The target is a bacterial protein of the tautomerase family.

Target sequence: MPLTKISAPRHLSSSQVQALAAAVQDGLVKTCNVPPKDLFQLITRFDTDEIILDPHFGGVNRSKDACVIEVVFLLGRTDDQKRALFRHVAEQASLAGFRADDIMITLIENSKMDWSLGLGLAYADLHAKAK

Starting binder sequence: SYIEQLERLLRAAKKYGDDEDVAQVQANLDELRASGGSAEHFDERAVKVFAREFKQVAGDEKNEDLDFLFKQLNL

Modelled complex:
């Protein structure tokens, strides 16, 4: 049940940004046991002066094509699953013309009590009625 | 042991969790087993969260695995 947020420069093509979004979803499914139908993505475009990233922090050389990917998902993914996710997304994005230096990913983990999927109901409470 | 805690959690996940919960508890158990039960591969924060979520689904139903986990994890 992840929510993916992609912050992308406005000058990138729609097809390139959609390829990045697909790479993230595919990575979540293949490396993090996310069900294929659980697709929630927000994509926001920014002008050049609205994305400010240190070009070298972390031992990289970021260009003006750099994107930031945030994934909010449930606690319980292992360190190896996270490593595999990062590698998968960078590899698939490279096939779409991205440089690995330009793919910044952060993960935010929480619980089912931290989600309401609608109706003012906590996600954790949806399973309490399945008896 | 940490392995026993995850084995009990997996049984609880199969009873009270969804398919994603089962898959993730299994993944954690597999990595912990591969490490020989190393504390570095025991994600206590995640285990506590899972145990509380499964207990909420169980409600008043008695479950030995959850009782063990709550006692062991000081929940």
């Amino acid at each position: 049940m992840p929510l993916t947020k992609i912050s992308a420069p406005r000058h990138l093509s729609s097809s390139q940004v959609q390829a990045l979004a697909a790479a993230v979803q595919d990575g979540l499914v293949k490396t993090c046991n996310v069900p294929p139908k659980d697709l929630f993505q927000l994509i926001t475009r920014f002008d050049t002066d609205e994305i400010i990233l240190d070009p070298h922090f972390g031992g990289v050389n970021r260009s003006k094509d750099a994107c930031v990917i945030e994934v909010v998902f449930l606690l319980g993914r292992t360190d190896d699953q996270k490593r595999a996710l990062f590698r998968h997304v960078a590899e698939q994005a490279s096939l779409a013309g991205f440089r690995a230096d330009d793919i910044m990913i952060t993960l935010i983990e929480n619980s089912k009590m931290d989600w309401s999927l609608g109706l003012g109901l906590a996600y954790a409470d949806l399973h309490a009625k399945a008896k | 042991s940490y392995i026993e805690q995850l084995e009990r959690l997996l049984r609880a996940a199969k009873k009270y969790g969804d398919d994603e919960d089962v898959a993730q508890v299994q993944a954690n158990l597999d990595e912990l087993r591969a490490s020989g039960g190393s504390a570095e591969h025991f994600d206590e924060r995640a285990v506590k969260v899972f145990a509380r979520e499964f207990k909420q689904v169980a409600g008043d139903e008695k479950n030995e695995d959850l009782d063990f986990l709550f006692k062991q994890l000081n929940l």

All structures and outcomes described here were computed, and none has been tested at the bench.

The first mutant, E31K+V49W, sent computed binding sharply down from the starting design. The binder's Glu31, on helix 2, had hydrogen-bonded to the target's Thr78, and its Val49, on helix 3, had rested against the target's Leu75. Lysine might have suited the target's nearby Asp80, but the mutant could not be placed reliably. A lost hydrogen bond or an oversized tryptophan could each explain that.

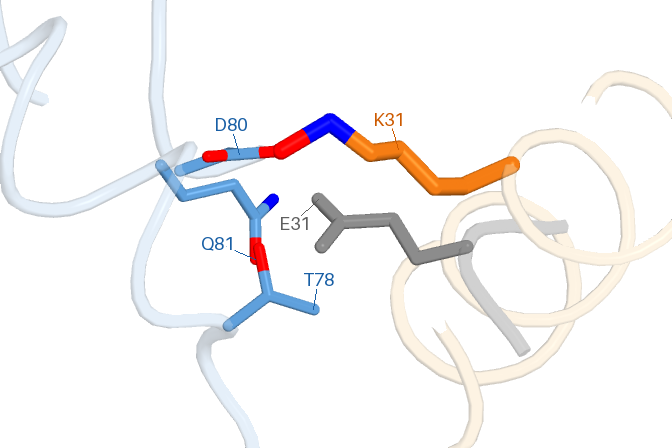
E31K beside the target's Thr78, Asp80 and Gln81, with the old side chain in gray, the new one in orange and target residues in blue. Here and below, any dashes link polar atoms that lie close in one sampled model; a bond that most other predictions lack is treated as absent in the text.

With E20K+R45L+E53Q, computed binding also fell a long way, and no dependable complex emerged. Glu20, on helix 2, had formed a salt bridge with the target's Arg77 and a hydrogen bond to its Met1 backbone. Lysine there would face a like charge, a plausible cause. However, helix 3 also changed, at Arg45 against the target's Leu75 and at Glu53, which had bonded to the target's Lys112 backbone.

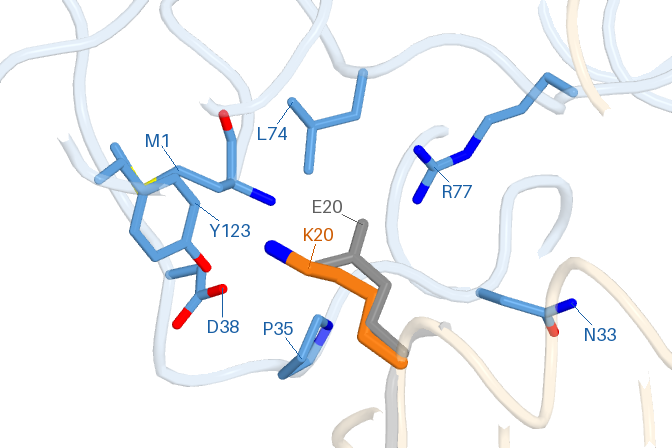
E20K laid onto the earlier design's pose, near the target's Met1, Asp38 and Arg77.

E53P+G59P brought a large drop in computed binding and left the binder's position uncertain. Proline cannot make Glu53's hydrogen bond to the target and probably distorted helix 3. Gly59, in a binder loop, had no lasting target contact, though proline could have strained that backbone too.

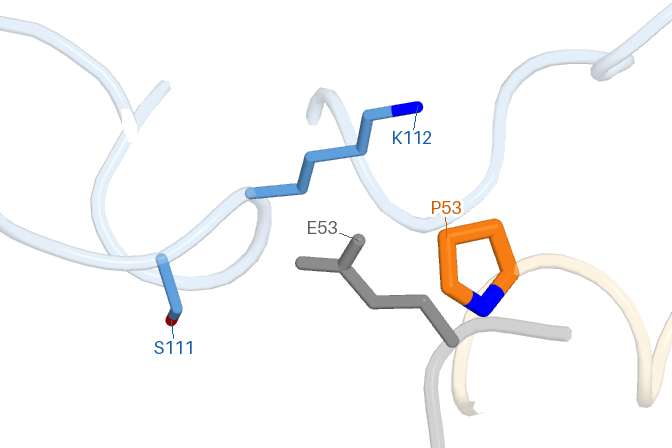
E53P beside the target's Ser111 and Lys112.

Computed binding went down for K14E+N28H+E31A, again without a trustworthy placement. Lys14, on helix 1, had made no regular contact, but on helix 2 Asn28 had bonded to the target's Gly76 backbone and Glu31 to its Thr78. Disturbing both bonds to this target loop likely cost more than any relief from removing the charge near its Asp80.

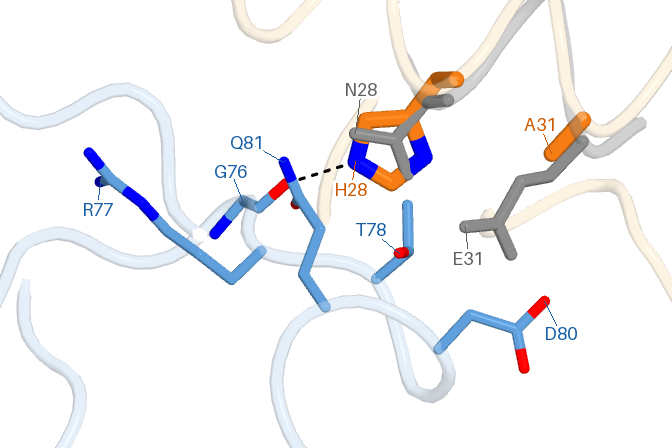
N28H and E31A near the target's Gly76, Thr78 and Asp80.

A46M+V49T raised computed binding and became the running best. On helix 3, Ala46 had only grazed the target's Gly76, whereas the longer, flexible methionine lay against both Leu75 and Gly76. Threonine, shaped much like valine, kept the Leu75 contact, while the binder's Phe50 slipped off Gly76. Methionine's nonpolar reach is the likelier source of the gain, although it was never tested alone.

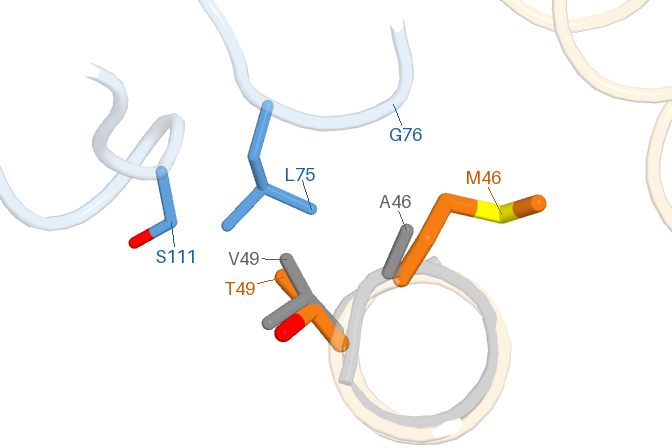
V49T and A46M beside the target's Leu75, Gly76 and Ser111.

On that background, D18E+A23S lowered computed binding. At loop position 18, glutamate kept aspartate's salt bridge to the target's Lys112 and added a hydrogen bond and packing with its Tyr123. Ser23, on helix 2, sat against the target's Asn33 as alanine had. These contacts do not explain the decline.

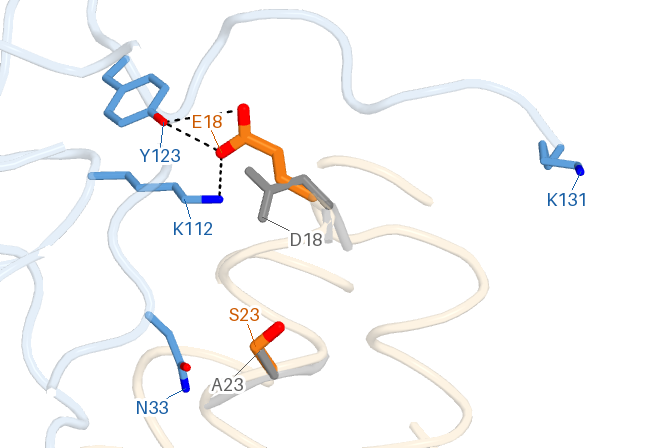
D18E and A23S with the target's Asn33, Lys112 and Tyr123.

D18S+E53K+Q56L cut computed binding severely, leaving no credible arrangement of the chains. Serine gave up the charge that had paired with the target's Lys112, and Lys53 put a positive charge beside that same lysine. On helix 3, leucine could not replace Gln56's hydrogen bond to the target's Asp125. Any of these might have hurt.

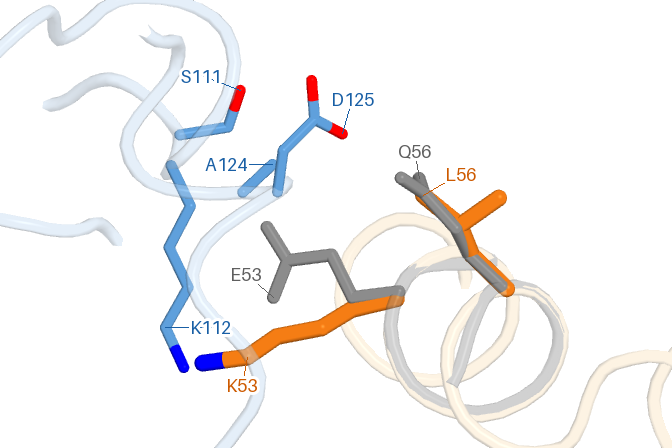
Q56L and E53K laid onto the earlier design's pose, near the target's Lys112, Ala124 and Asp125.

For Q56R+V57A, computed binding went down. Arg56 leaned on the target's Ala124 in place of glutamine's hydrogen bond to Asp125, while its helix 3 neighbour at 57 only brushed the target's His127, whether valine or alanine. The lost bond may have mattered when nothing compensated for it.

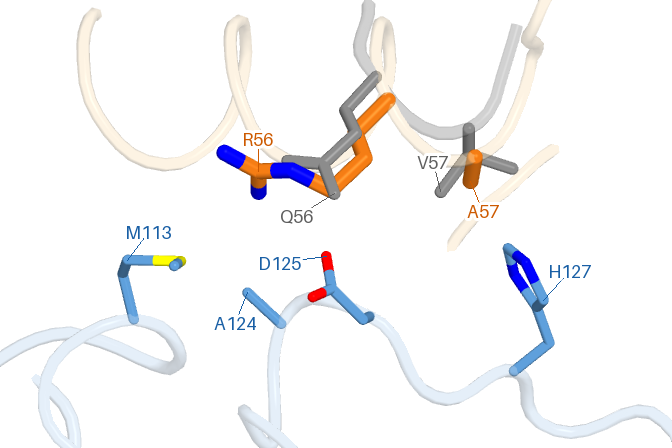
Q56R and V57A near the target's Ala124, Asp125 and His127.

A27S+F50Y+Q56R moved computed binding up and took over as the running best. Ala27, on helix 2, had scarcely reached the target, but serine hydrogen-bonded to the target's Asn33, as did the backbone of the binder's Ala23. Tyr50 packed against the target's Leu75 and bonded to its backbone, where phenylalanine had only skimmed it. Arg56 again traded the Asp125 bond for Ala124 contact, so the new hydroxyl groups seem the better explanation.

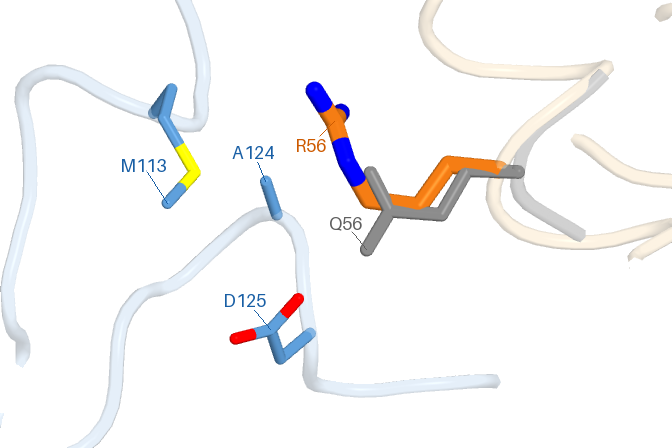
Q56R with the target's Met113, Ala124 and Asp125.

Computed binding dropped steeply with E20Q+T49L+Y50L. Neutral Gln20 still touched the target's Pro35 but lost the Arg77 salt bridge and the Met1 bond. Leu49 moved from the target's Leu75 to its Ser111, and Leu50 made no persistent contact. The binder's Met46 also left Leu75 and its Glu53 lost the Lys112 bond, suggesting that helix 3 had come unseated.

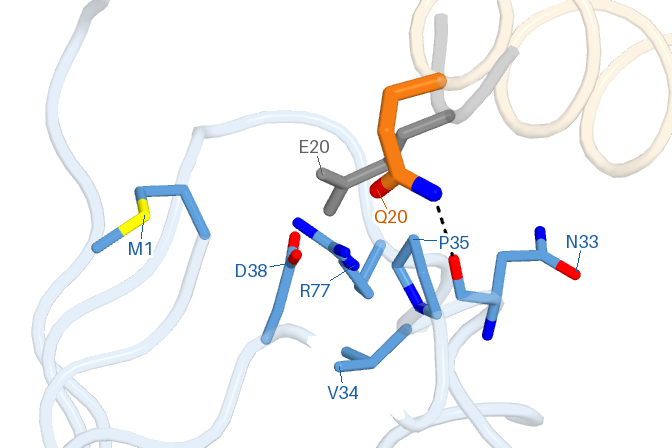
E20Q near the target's Met1, Pro35, Asp38 and Arg77.

D18E+D19E+V57A pushed computed binding up, giving a new running best. Glu18, longer than aspartate, held the target's Lys112 while also bonding to and packing against its Tyr123 and His127. Position 19, on helix 2, stayed clear of the interface, and Ala57 largely withdrew from His127, perhaps making room for Glu18. The binder's Gln24 gained packing with the target's Gly76 and a hydrogen bond to its Arg77. D18E and V57A had each appeared in a mutant that fared worse, so their value apparently depended on context.

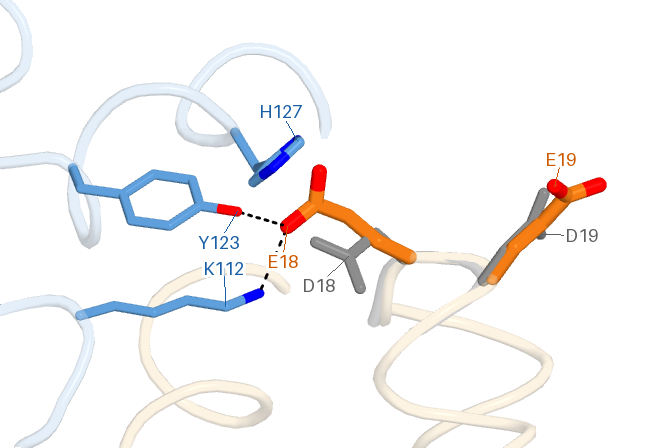
D18E and D19E with the target's Lys112, Tyr123 and His127.

E18S+Q24E+G59A took computed binding far down, with no convincing complex. Serine lacked the reach and charge of Glu18. Gln24, on helix 2, had bonded to the target's Asn33, Arg77, Gln81 and Gly76 backbone, and glutamate cannot donate hydrogen bonds as an amide does. Either loss seems a likelier cause than the change at Gly59, which had no stable contact.

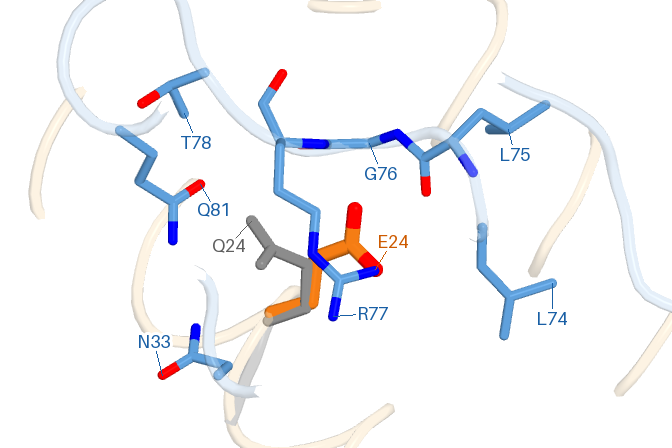
Q24E laid onto the earlier design's pose, among the target's Asn33, Gly76, Arg77 and Gln81.

A heavy fall in computed binding followed E18D+H41F+Y50Q. Asp18 retained the salt bridge to the target's Lys112 but let go of Tyr123 and His127. Gln50, lacking the ring, lost the target's Leu75, and the binder's Gln24 lost its Arg77 bond. Loop position 41 made no sustained contact before or after, so the losses at 18 and 50 look more relevant.

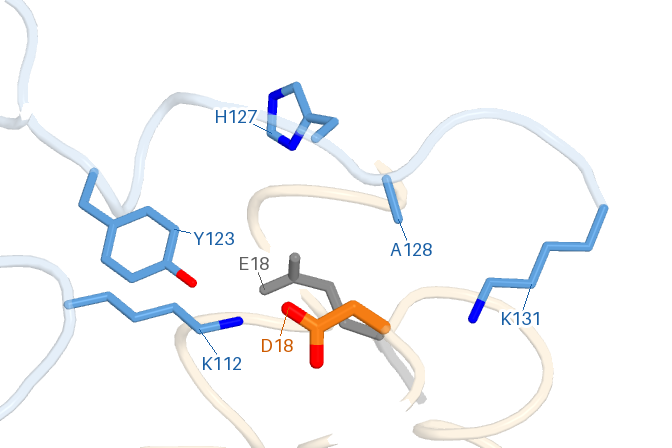
E18D beside the target's Lys112, Tyr123 and His127.

E18D+S27E+E53Q likewise left computed binding much lower. Asp18 again held only the target's Lys112, and Gln53 lay against that lysine without bonding to its backbone. Glu27 touched the target's Gln81 instead of bonding to Asn33. The binder's Ala23 and Gln24 also shed contacts, as though the larger side chain had nudged helix 2 aside.

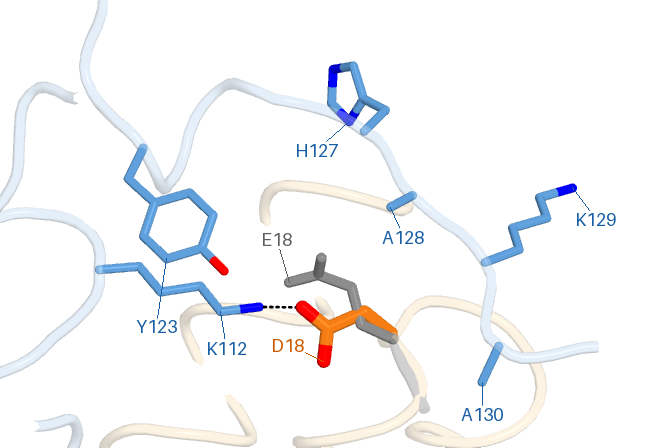
E18D near the target's Lys112, Tyr123, His127 and Ala128.

With E18D+N28D, computed binding was far down as well. Position 18 once more lost the target's Tyr123 and His127, and Asp28 gave up the bond to the target's Gly76 backbone, probably because it lacks asparagine's donor group. Every return to Asp18 came with other mutations, so its own cost remained unknown.

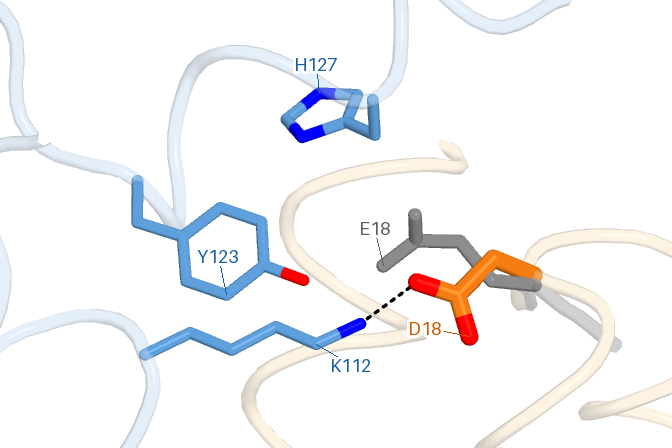
E18D with the target's Lys112, Tyr123 and His127.

E20N+N28L+G59D drove computed binding down a long way and yielded no reliable placement. Asn20 was shorter than glutamate and lacked the charge to pair with the target's Arg77, while Leu28's side chain could not bond to the target's Gly76. Both are plausible causes, though an effect of Asp59 on the binder's loop cannot be excluded.

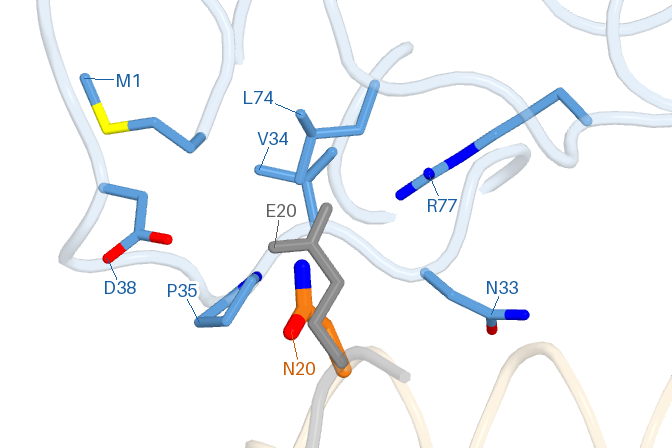
E20N near the target's Met1, Pro35, Asp38 and Arg77.

The best design overall carried D18E+D19E+A27S+A46M+V49T+F50Y+Q56R+V57A. Its computed binding was far above the start, and its interface was modelled with confidence. In this complex the binder's Arg56 also formed a salt bridge with the target's Asp125.

Final binder sequence: SYIEQLERLLRAAKKYGEEEDVAQVQSNLDELRASGGSAEHFDERMVKTYAREFKRAAGDEKNEDLDFLFKQLNL

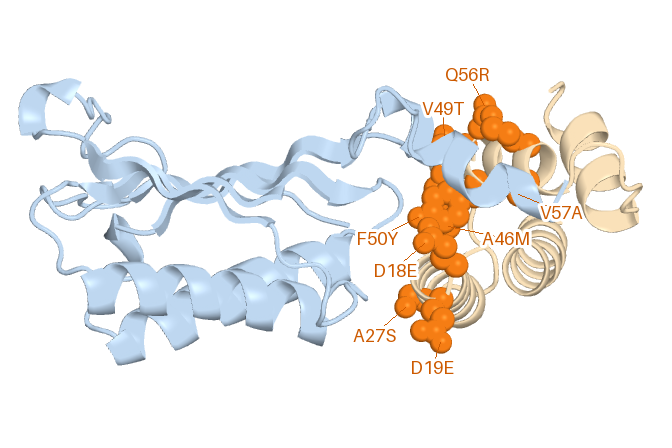
The whole final complex, with the target in pale blue, the binder in pale orange and side chains that differ from the start as orange spheres.

For this target, the predictions favor acidic binder residues facing its positive charges: Glu18 and Asp21 at Lys112, with Glu18 also reaching Tyr123 and His127, and Glu20 at Arg77. Along helix 2 they favor amides at 24 and 28 for the target's Gly76 backbone, small residues such as Ala23 and Ser27 beside its Asn33, and Glu31 for its Thr78. On helix 3 they favor Met46, a compact Thr49 and Tyr50 around the target's Leu75, with Glu53 bonding to its Lys112 backbone. Evidence for Arg56 and Ala57 was mixed.

The predictions argue against removing or reversing the charge at binder positions 18, 20 and 53, replacing the amides at 24 and 28, enlarging 27 or 49, dropping the ring at 50, or putting proline in helix 3. Each of these lessons is an inference from mutations made in combination.